The starting design is a 126-residue nanobody (VHH), modelled against a bacterial addiction module antitoxin.

Starting design: QVQLVESGGGLVQAGGSLRLSCAVSGRTLNVNAVGWFRQAPGKEREFVAGINWRDGRTYVADSAKGRFTISRDNAKNSVYLQMDSLKPEDTALYYCAAGPLYAPALARLADSYDYWGQGTQVTVSS

Target: MYTLLAKPAVEKDLYSINPKDLPALNEKIKSLMTQPRQSHTEKLRGTDGYRLRVGKYRILYEIDDKSKTVTVCKVLHRKEAYR

This is the structural model for those sequences.
């Protein structure tokens, strides 16, 4: 089981999200503790970063297997994640 | 294997104060958020306050702002809820809960918390 951390920017990202969408995001973020690499996870080229889709949002995160840590870096609206 | 034990509940007159305690024990490596919830008879459980277990940042529900304060004591592995200016509508069973991730927007979601105490009753008489 991995330790789950979030960068400070994620707190602001989540604060701006419609409350109705937060339960699904929360569930998916928590799932990274046991499944940091899921079938729908996309590894970002040239980085240690990963992207996971949740509805109209993208969760950007990093995995450190040595420390068994997943760090959530950003939560972006689908429109912003591709721009 | 995280265990939470609440204490400090009781009967108090309106306008009075109580301090609830939550002792956190066990495998706390993945505990990053501790929150207080309450449930009155016939009502849904509602969020009261939360604290970042690692750095002590807090978030308090609007219904409790200015009256309730959440804090922690690292030496005692405990989280406290100081309740001042109590009102009859604060009467409820108060639960302490612990979970893996602190974020204010997520703190109010019961599903953020994986471990729950048994609850301590707070009764506020008029």
């Amino acid at each position: 089981m991995y330790t789950l951390l979030a960068k400070p920017a994620v707190e602001k990202d989540l604060y701006s999200i419609n409350p109705k969408d937060l339960p699904a995001l929360n569930e998916k973020i928590k799932s990274l503790m046991t499944q940091p690499r899921q079938s729908h996870t996309e590894k970002l080229r040239g980085t240690d970063g990963y992207r996971l889709r949740v509805g109209k949002y993208r969760i950007l995160y990093e995995i450190d297997d040595k420390s068994k840590t997943v760090t959530v870096c950003k939560v972006l609206h689908r429109k912003e994640a591709y721009r | 294997q995280v265990q939470l034990v609440e204490s400090g509940g009781g009967l108090v007159q309106a306008g009075g104060s109580l301090r609830l305690s939550c002792a956190v024990s066990g495998r706390t490596l993945n505990v990053n958020a501790v929150g207080w919830f309450r449930q009155a008879p016939g009502k849904e459980r509602e969020f009261v306050a939360g604290i970042n277990w690692r750095d002590g940042r807090t978030y308090v529900a609007d219904s409790a702002k200015g009256r309730f304060t959440i804090s922690r004591d690292n030496a005692k592995n405990s989280v406290y809820l100081q309740m001042d200016s109590l009102k009859p509508e604060d009467t409820a069973l108060y639960y302490c809960a612990a979970g893996p991730l602190y974020a204010p927007a997520l703190a109010r979601l019961a599903d953020s918390y994986d471990y729950w105490g048994q609850g301590t009753q707070v009764t506020v008489s008029s």

Residues are numbered sequentially along each chain, not by an antibody scheme. CDR3 makes most of the interface. Its P100 rests on target K30 and M33, L101 on target strand residues L4 and L5, and P104, A105, L106 and L109 along the target helices bearing E11, L14, L22 and N26. Binder S112 hydrogen-bonds to target N26, while the binder's D111 backbone and D114 carboxylate hold target K30. In CDR1, N30 and N32 hydrogen-bond to target T3 and L4, and R57 of CDR2 forms a salt bridge with target E11. Every structure and outcome here is computed, with nothing measured in a lab.

Step 1 is S112R in CDR3, and predicted affinity is far lower. Serine made a hydrogen bond to target N26, whereas the arginine variant has no reliable pose. A long, charged side chain probably fits poorly where a short hydroxyl sufficed, especially near the positive target K30.

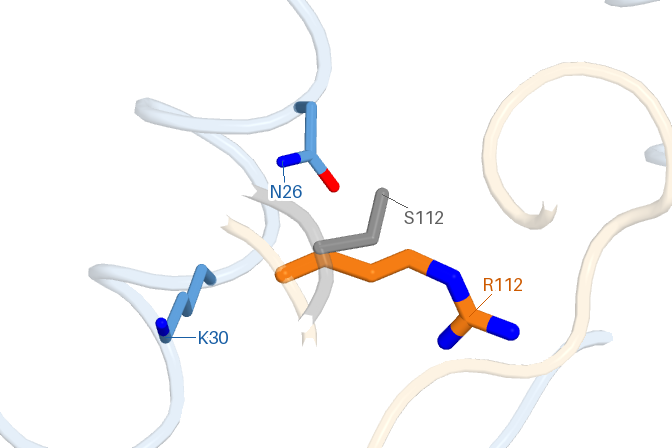
S112R beside target N26 and K30, with the old side chain gray, the new one orange and target residues blue. The close-ups each come from a single predicted structure, whose polar contacts are dashed; the discussion ignores those that don't recur across predictions.

Step 2, L29S in CDR1, leaves predicted affinity about the same and is not kept. Leucine and serine both only graze target T3, so the interface seems to ask little of this side chain.

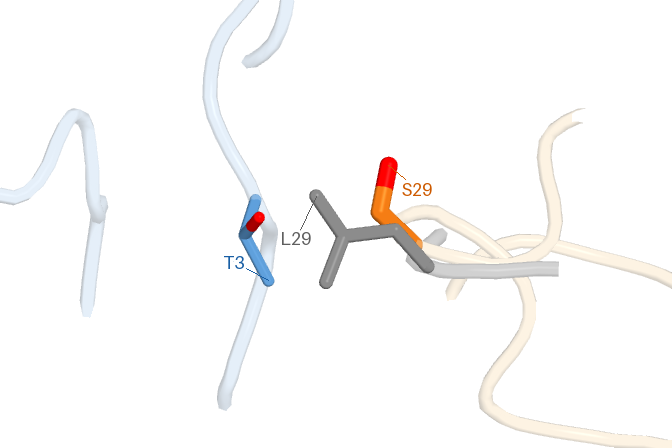
L29S with target T3.

Step 3 pairs A103N with A105F and is computed to be very unfavorable. Binder A103 brushed target E11 and L14, and A105 sat against L14, but now the complex cannot be modelled with confidence. Either a polar amide near leucine or a bulky ring in alanine's place could be responsible.

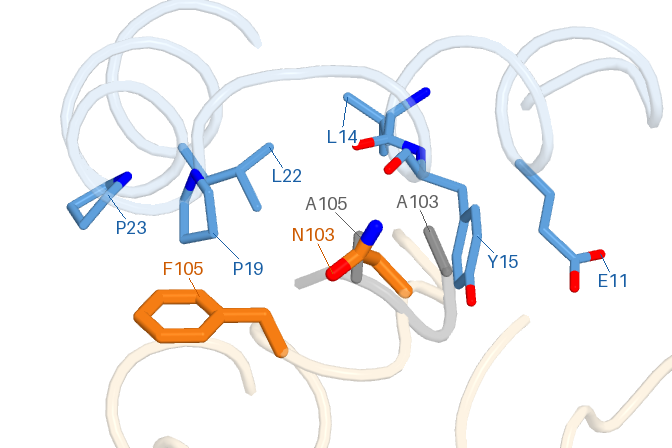
A103N and A105F with target E11, L14, Y15, P19, L22 and P23.

Step 4 combines N32D and A103L, and the variant is predicted to bind more tightly. Binder position 32 gives up its hydrogen bond to the target L4 backbone, while L103 settles against target A6, V10 and L14. Better filling of this hydrophobic patch is the likely gain, although the two swaps are not separated. Both carry forward in the best design so far.

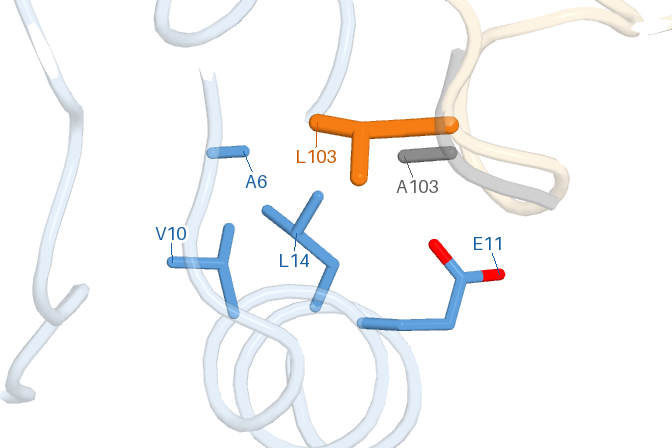
A103L with target A6, V10, E11 and L14.

In step 5, Y113R is predicted to bind much more weakly. The tyrosine only skimmed target K30, yet the variant's placement becomes uncertain. That faint contact does not explain the loss; perhaps the ring supports the shape of CDR3.

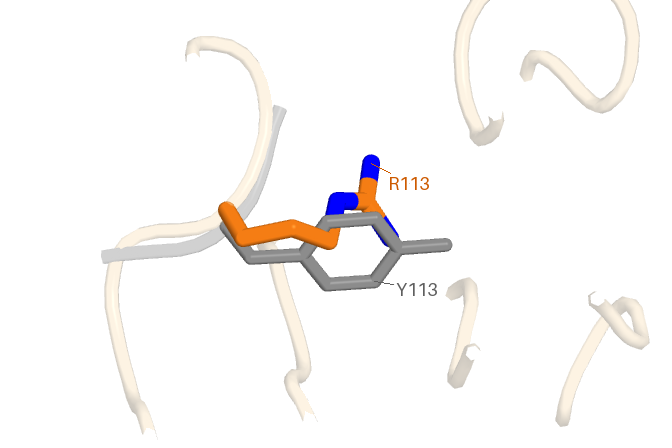
Y113R, with no target residue near enough to draw.

Step 6, N52S in CDR2, is computed to be favorable and is kept. Neither side chain holds a steady contact with the target, but nearby binder R54 gains a hydrogen bond to the target L4 backbone. The smaller serine may act indirectly, letting the loop bring R54 to the strand.

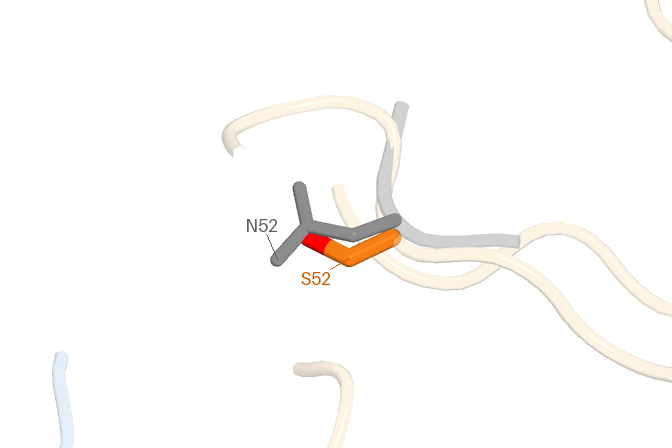
N52S, with no target residue near enough to draw.

With L103W in step 7, predicted affinity falls far below that of the best design so far. Leucine lay against target V10 and L14, and no dependable pose emerges with tryptophan. Both are hydrophobic, which suggests the large, rigid indole is the wrong size or shape.

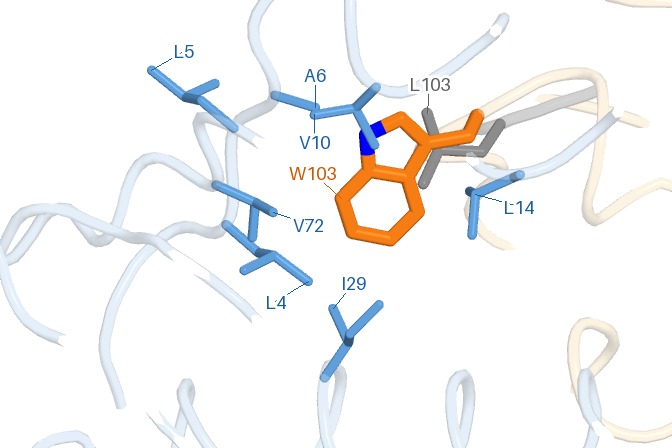
L103W with target L4, L5, A6, V10, L14, I29 and V72.

Step 8 makes the swap L109T, which is computed to be strongly unfavorable. Leucine covered target L22, P23 and N26, while threonine keeps no lasting contact. Shorter and more polar, it probably cannot reach across this helix surface.

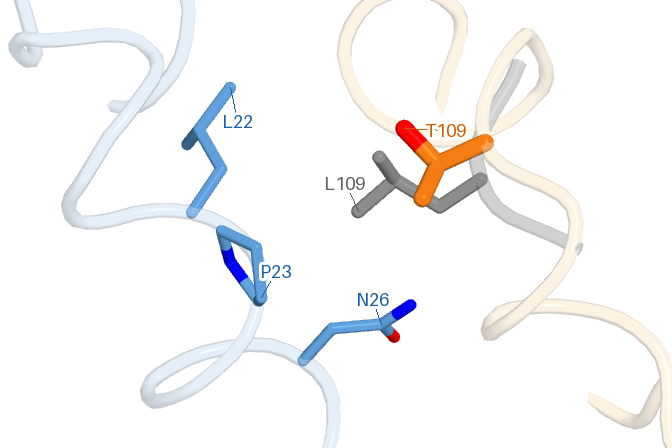
L109T with target L22, P23 and N26.

Step 9 brings P100R and D114Q together, and predicted affinity is much lower. Proline rested on target K30 and M33, and aspartate formed a salt bridge with K30; the variant has no trustworthy pose. Removing a negative charge and adding a positive one beside that lysine plausibly hurts, though neither swap can be blamed alone.

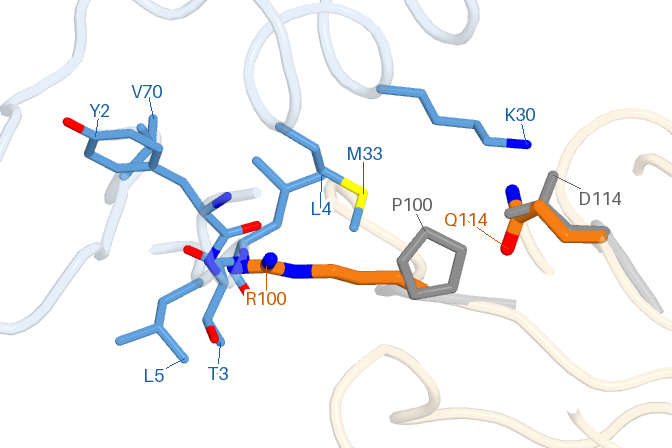
P100R and D114Q laid onto the earlier design's pose, with target residues including K30 and M33.

In step 10, L101W is predicted to bind far more weakly. Tryptophan retains leucine's contacts with target L4, L5 and A6 and also reaches I29 and V72, but binder L103 loses its hold on target V10. The ring may displace its neighbor, so touching more of the target need not mean a better fit.

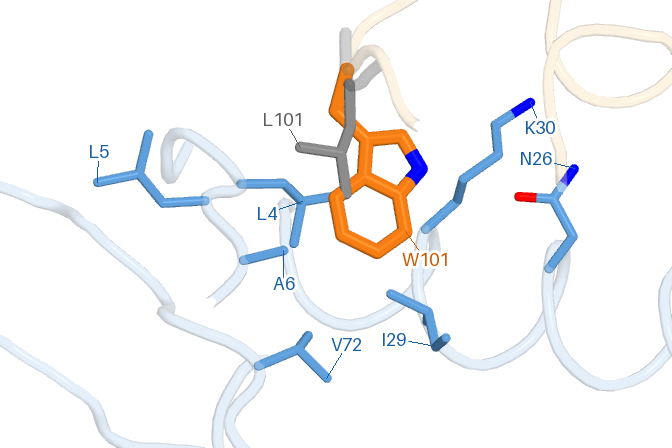
L101W with target L4, L5, A6, N26, I29, K30 and V72.

Step 11 is Y113D, computed to be very unfavorable. As with arginine, replacing a tyrosine that hardly meets target K30 leaves the pose in doubt. Since opposite charges fare alike, loss of the aromatic side chain, perhaps as an internal support, is the likelier cause.

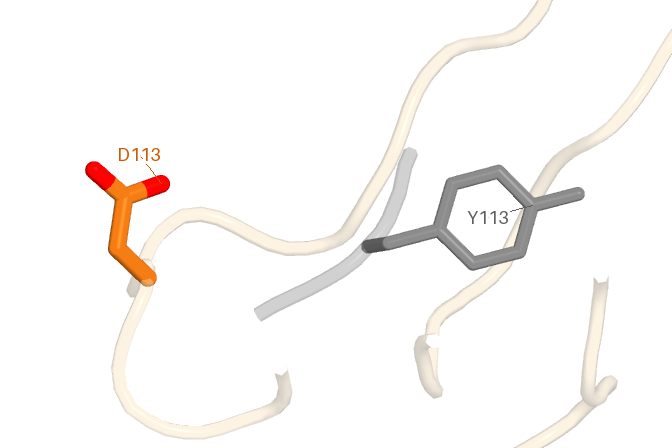
Y113D laid onto the earlier design's pose, with no target residue near enough to draw.

Step 12 joins L29F with L103A, and predicted affinity is lower. Binder position 29 has no stable target contact before or after. Alanine at 103 loses target V10 and only brushes L14, and binder N30 no longer rests on target M33. This supports a role for L103, though the accompanying swap leaves some doubt.

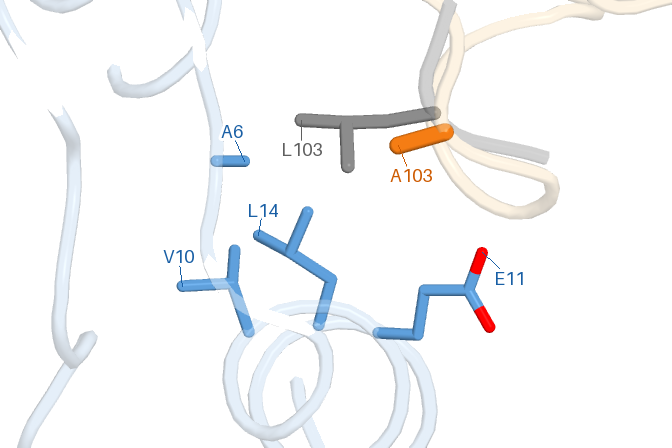
L103A with target A6, V10, E11 and L14.

Step 13, A105L, is computed to be roughly neutral, so alanine stays. Leucine keeps the contact with target L14 and adds Y15. There appears to be room for it, but the added contact brings no clear benefit.

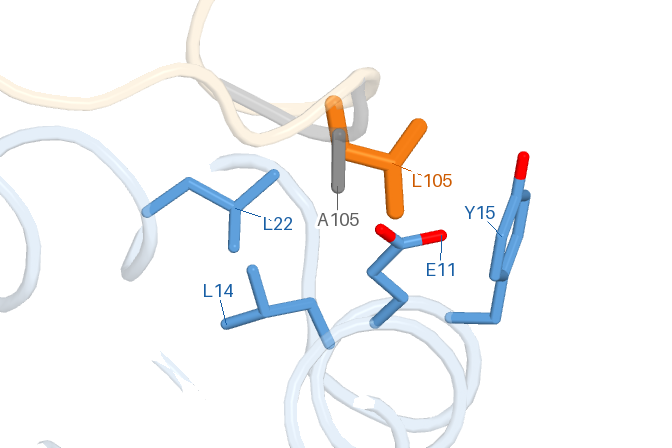
A105L with target E11, L14, Y15 and L22.

In step 14, L103K lowers predicted affinity sharply. Leucine's fit against target V10 and L14 gives way to a complex that cannot be placed reliably. Lysine presumably pays a high price for bringing a charge into this nonpolar patch, even with target E11 nearby.

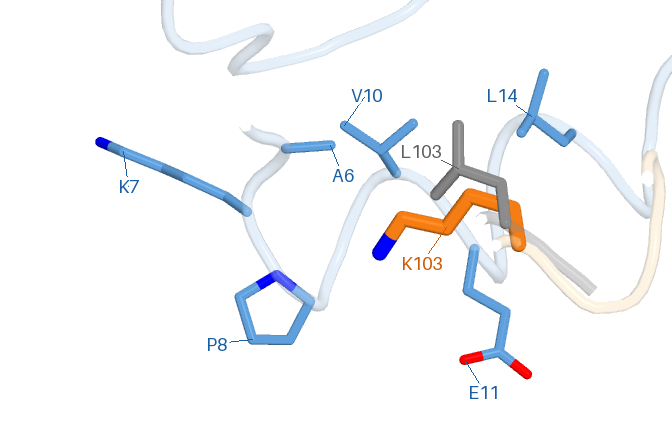
L103K with target A6, K7, P8, V10, E11 and L14.

Step 15 is P104R, which is predicted to bind more tightly and joins the best design so far. Proline simply leaned on target E11. Arginine makes a backbone hydrogen bond with E11 and both lies against and hydrogen-bonds to target Y15, while binder L103 gains contact with target E11. The benefit may come from the longer side chain, from releasing proline's backbone constraint, or both.

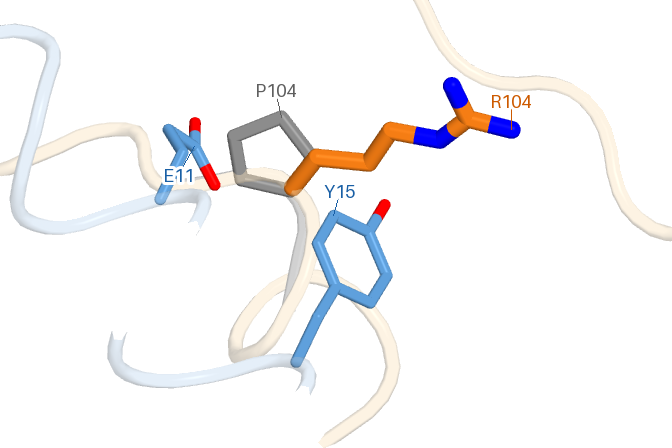
P104R with target E11 and Y15.

Step 16 combines R54I and L103Y and is computed to be highly unfavorable. Binder R54 hydrogen-bonded to the target L4 backbone and rested on L5, while L103 covered target A6, V10, E11 and L14. The variant has no convincing pose. An oversized ring at 103 would echo tryptophan, but losing the arginine may matter too.

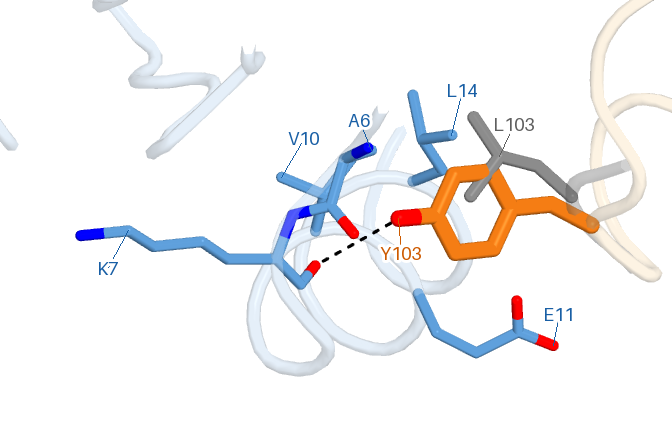
L103Y with target A6, K7, V10, E11 and L14.

The best design overall comes from step 15. It carries N32D, N52S, A103L and P104R, and its predicted affinity is far higher than the starting design's, with a confidently modelled interface.

Final design: QVQLVESGGGLVQAGGSLRLSCAVSGRTLNVDAVGWFRQAPGKEREFVAGISWRDGRTYVADSAKGRFTISRDNAKNSVYLQMDSLKPEDTALYYCAAGPLYLRALARLADSYDYWGQGTQVTVSS

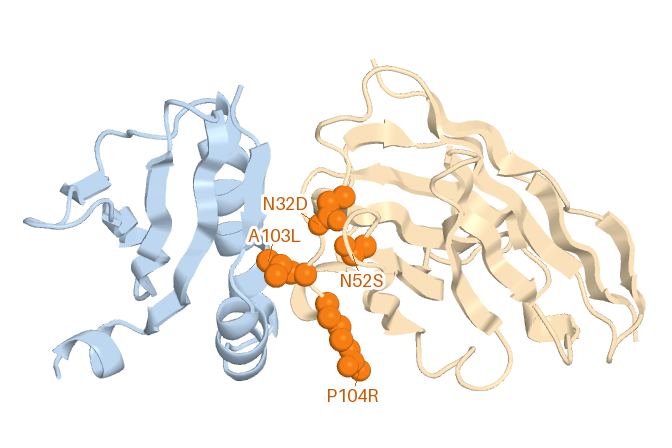
The final complex, with the target pale blue, the binder pale orange and side chains that differ from the start as orange spheres.

Against this target, the predictions favor a CDR3 with medium-sized aliphatic side chains: L101 on target L4, L5 and A6, L103 in the target's A6, V10 and L14 patch, and L106 and L109 around target L22 and N26. Binder position 105 accepts alanine or leucine.

They also favor polar partners around this core. Binder R57 pairs with target E11, binder R104 engages target E11 and Y15, and the small binder S112 bonds to target N26. Target K30 is held by the binder's P100, D111 backbone and acidic D114. Binder N30 and R54 hydrogen-bond to the target strand, with serine preferred over asparagine at binder position 52.

The predictions argue against large rings at binder positions 101 and 103, lysine at 103, a short polar residue at 109, arginine at 112, a more positive surface facing target K30, and a charge in place of binder Y113, however little that tyrosine touches the target.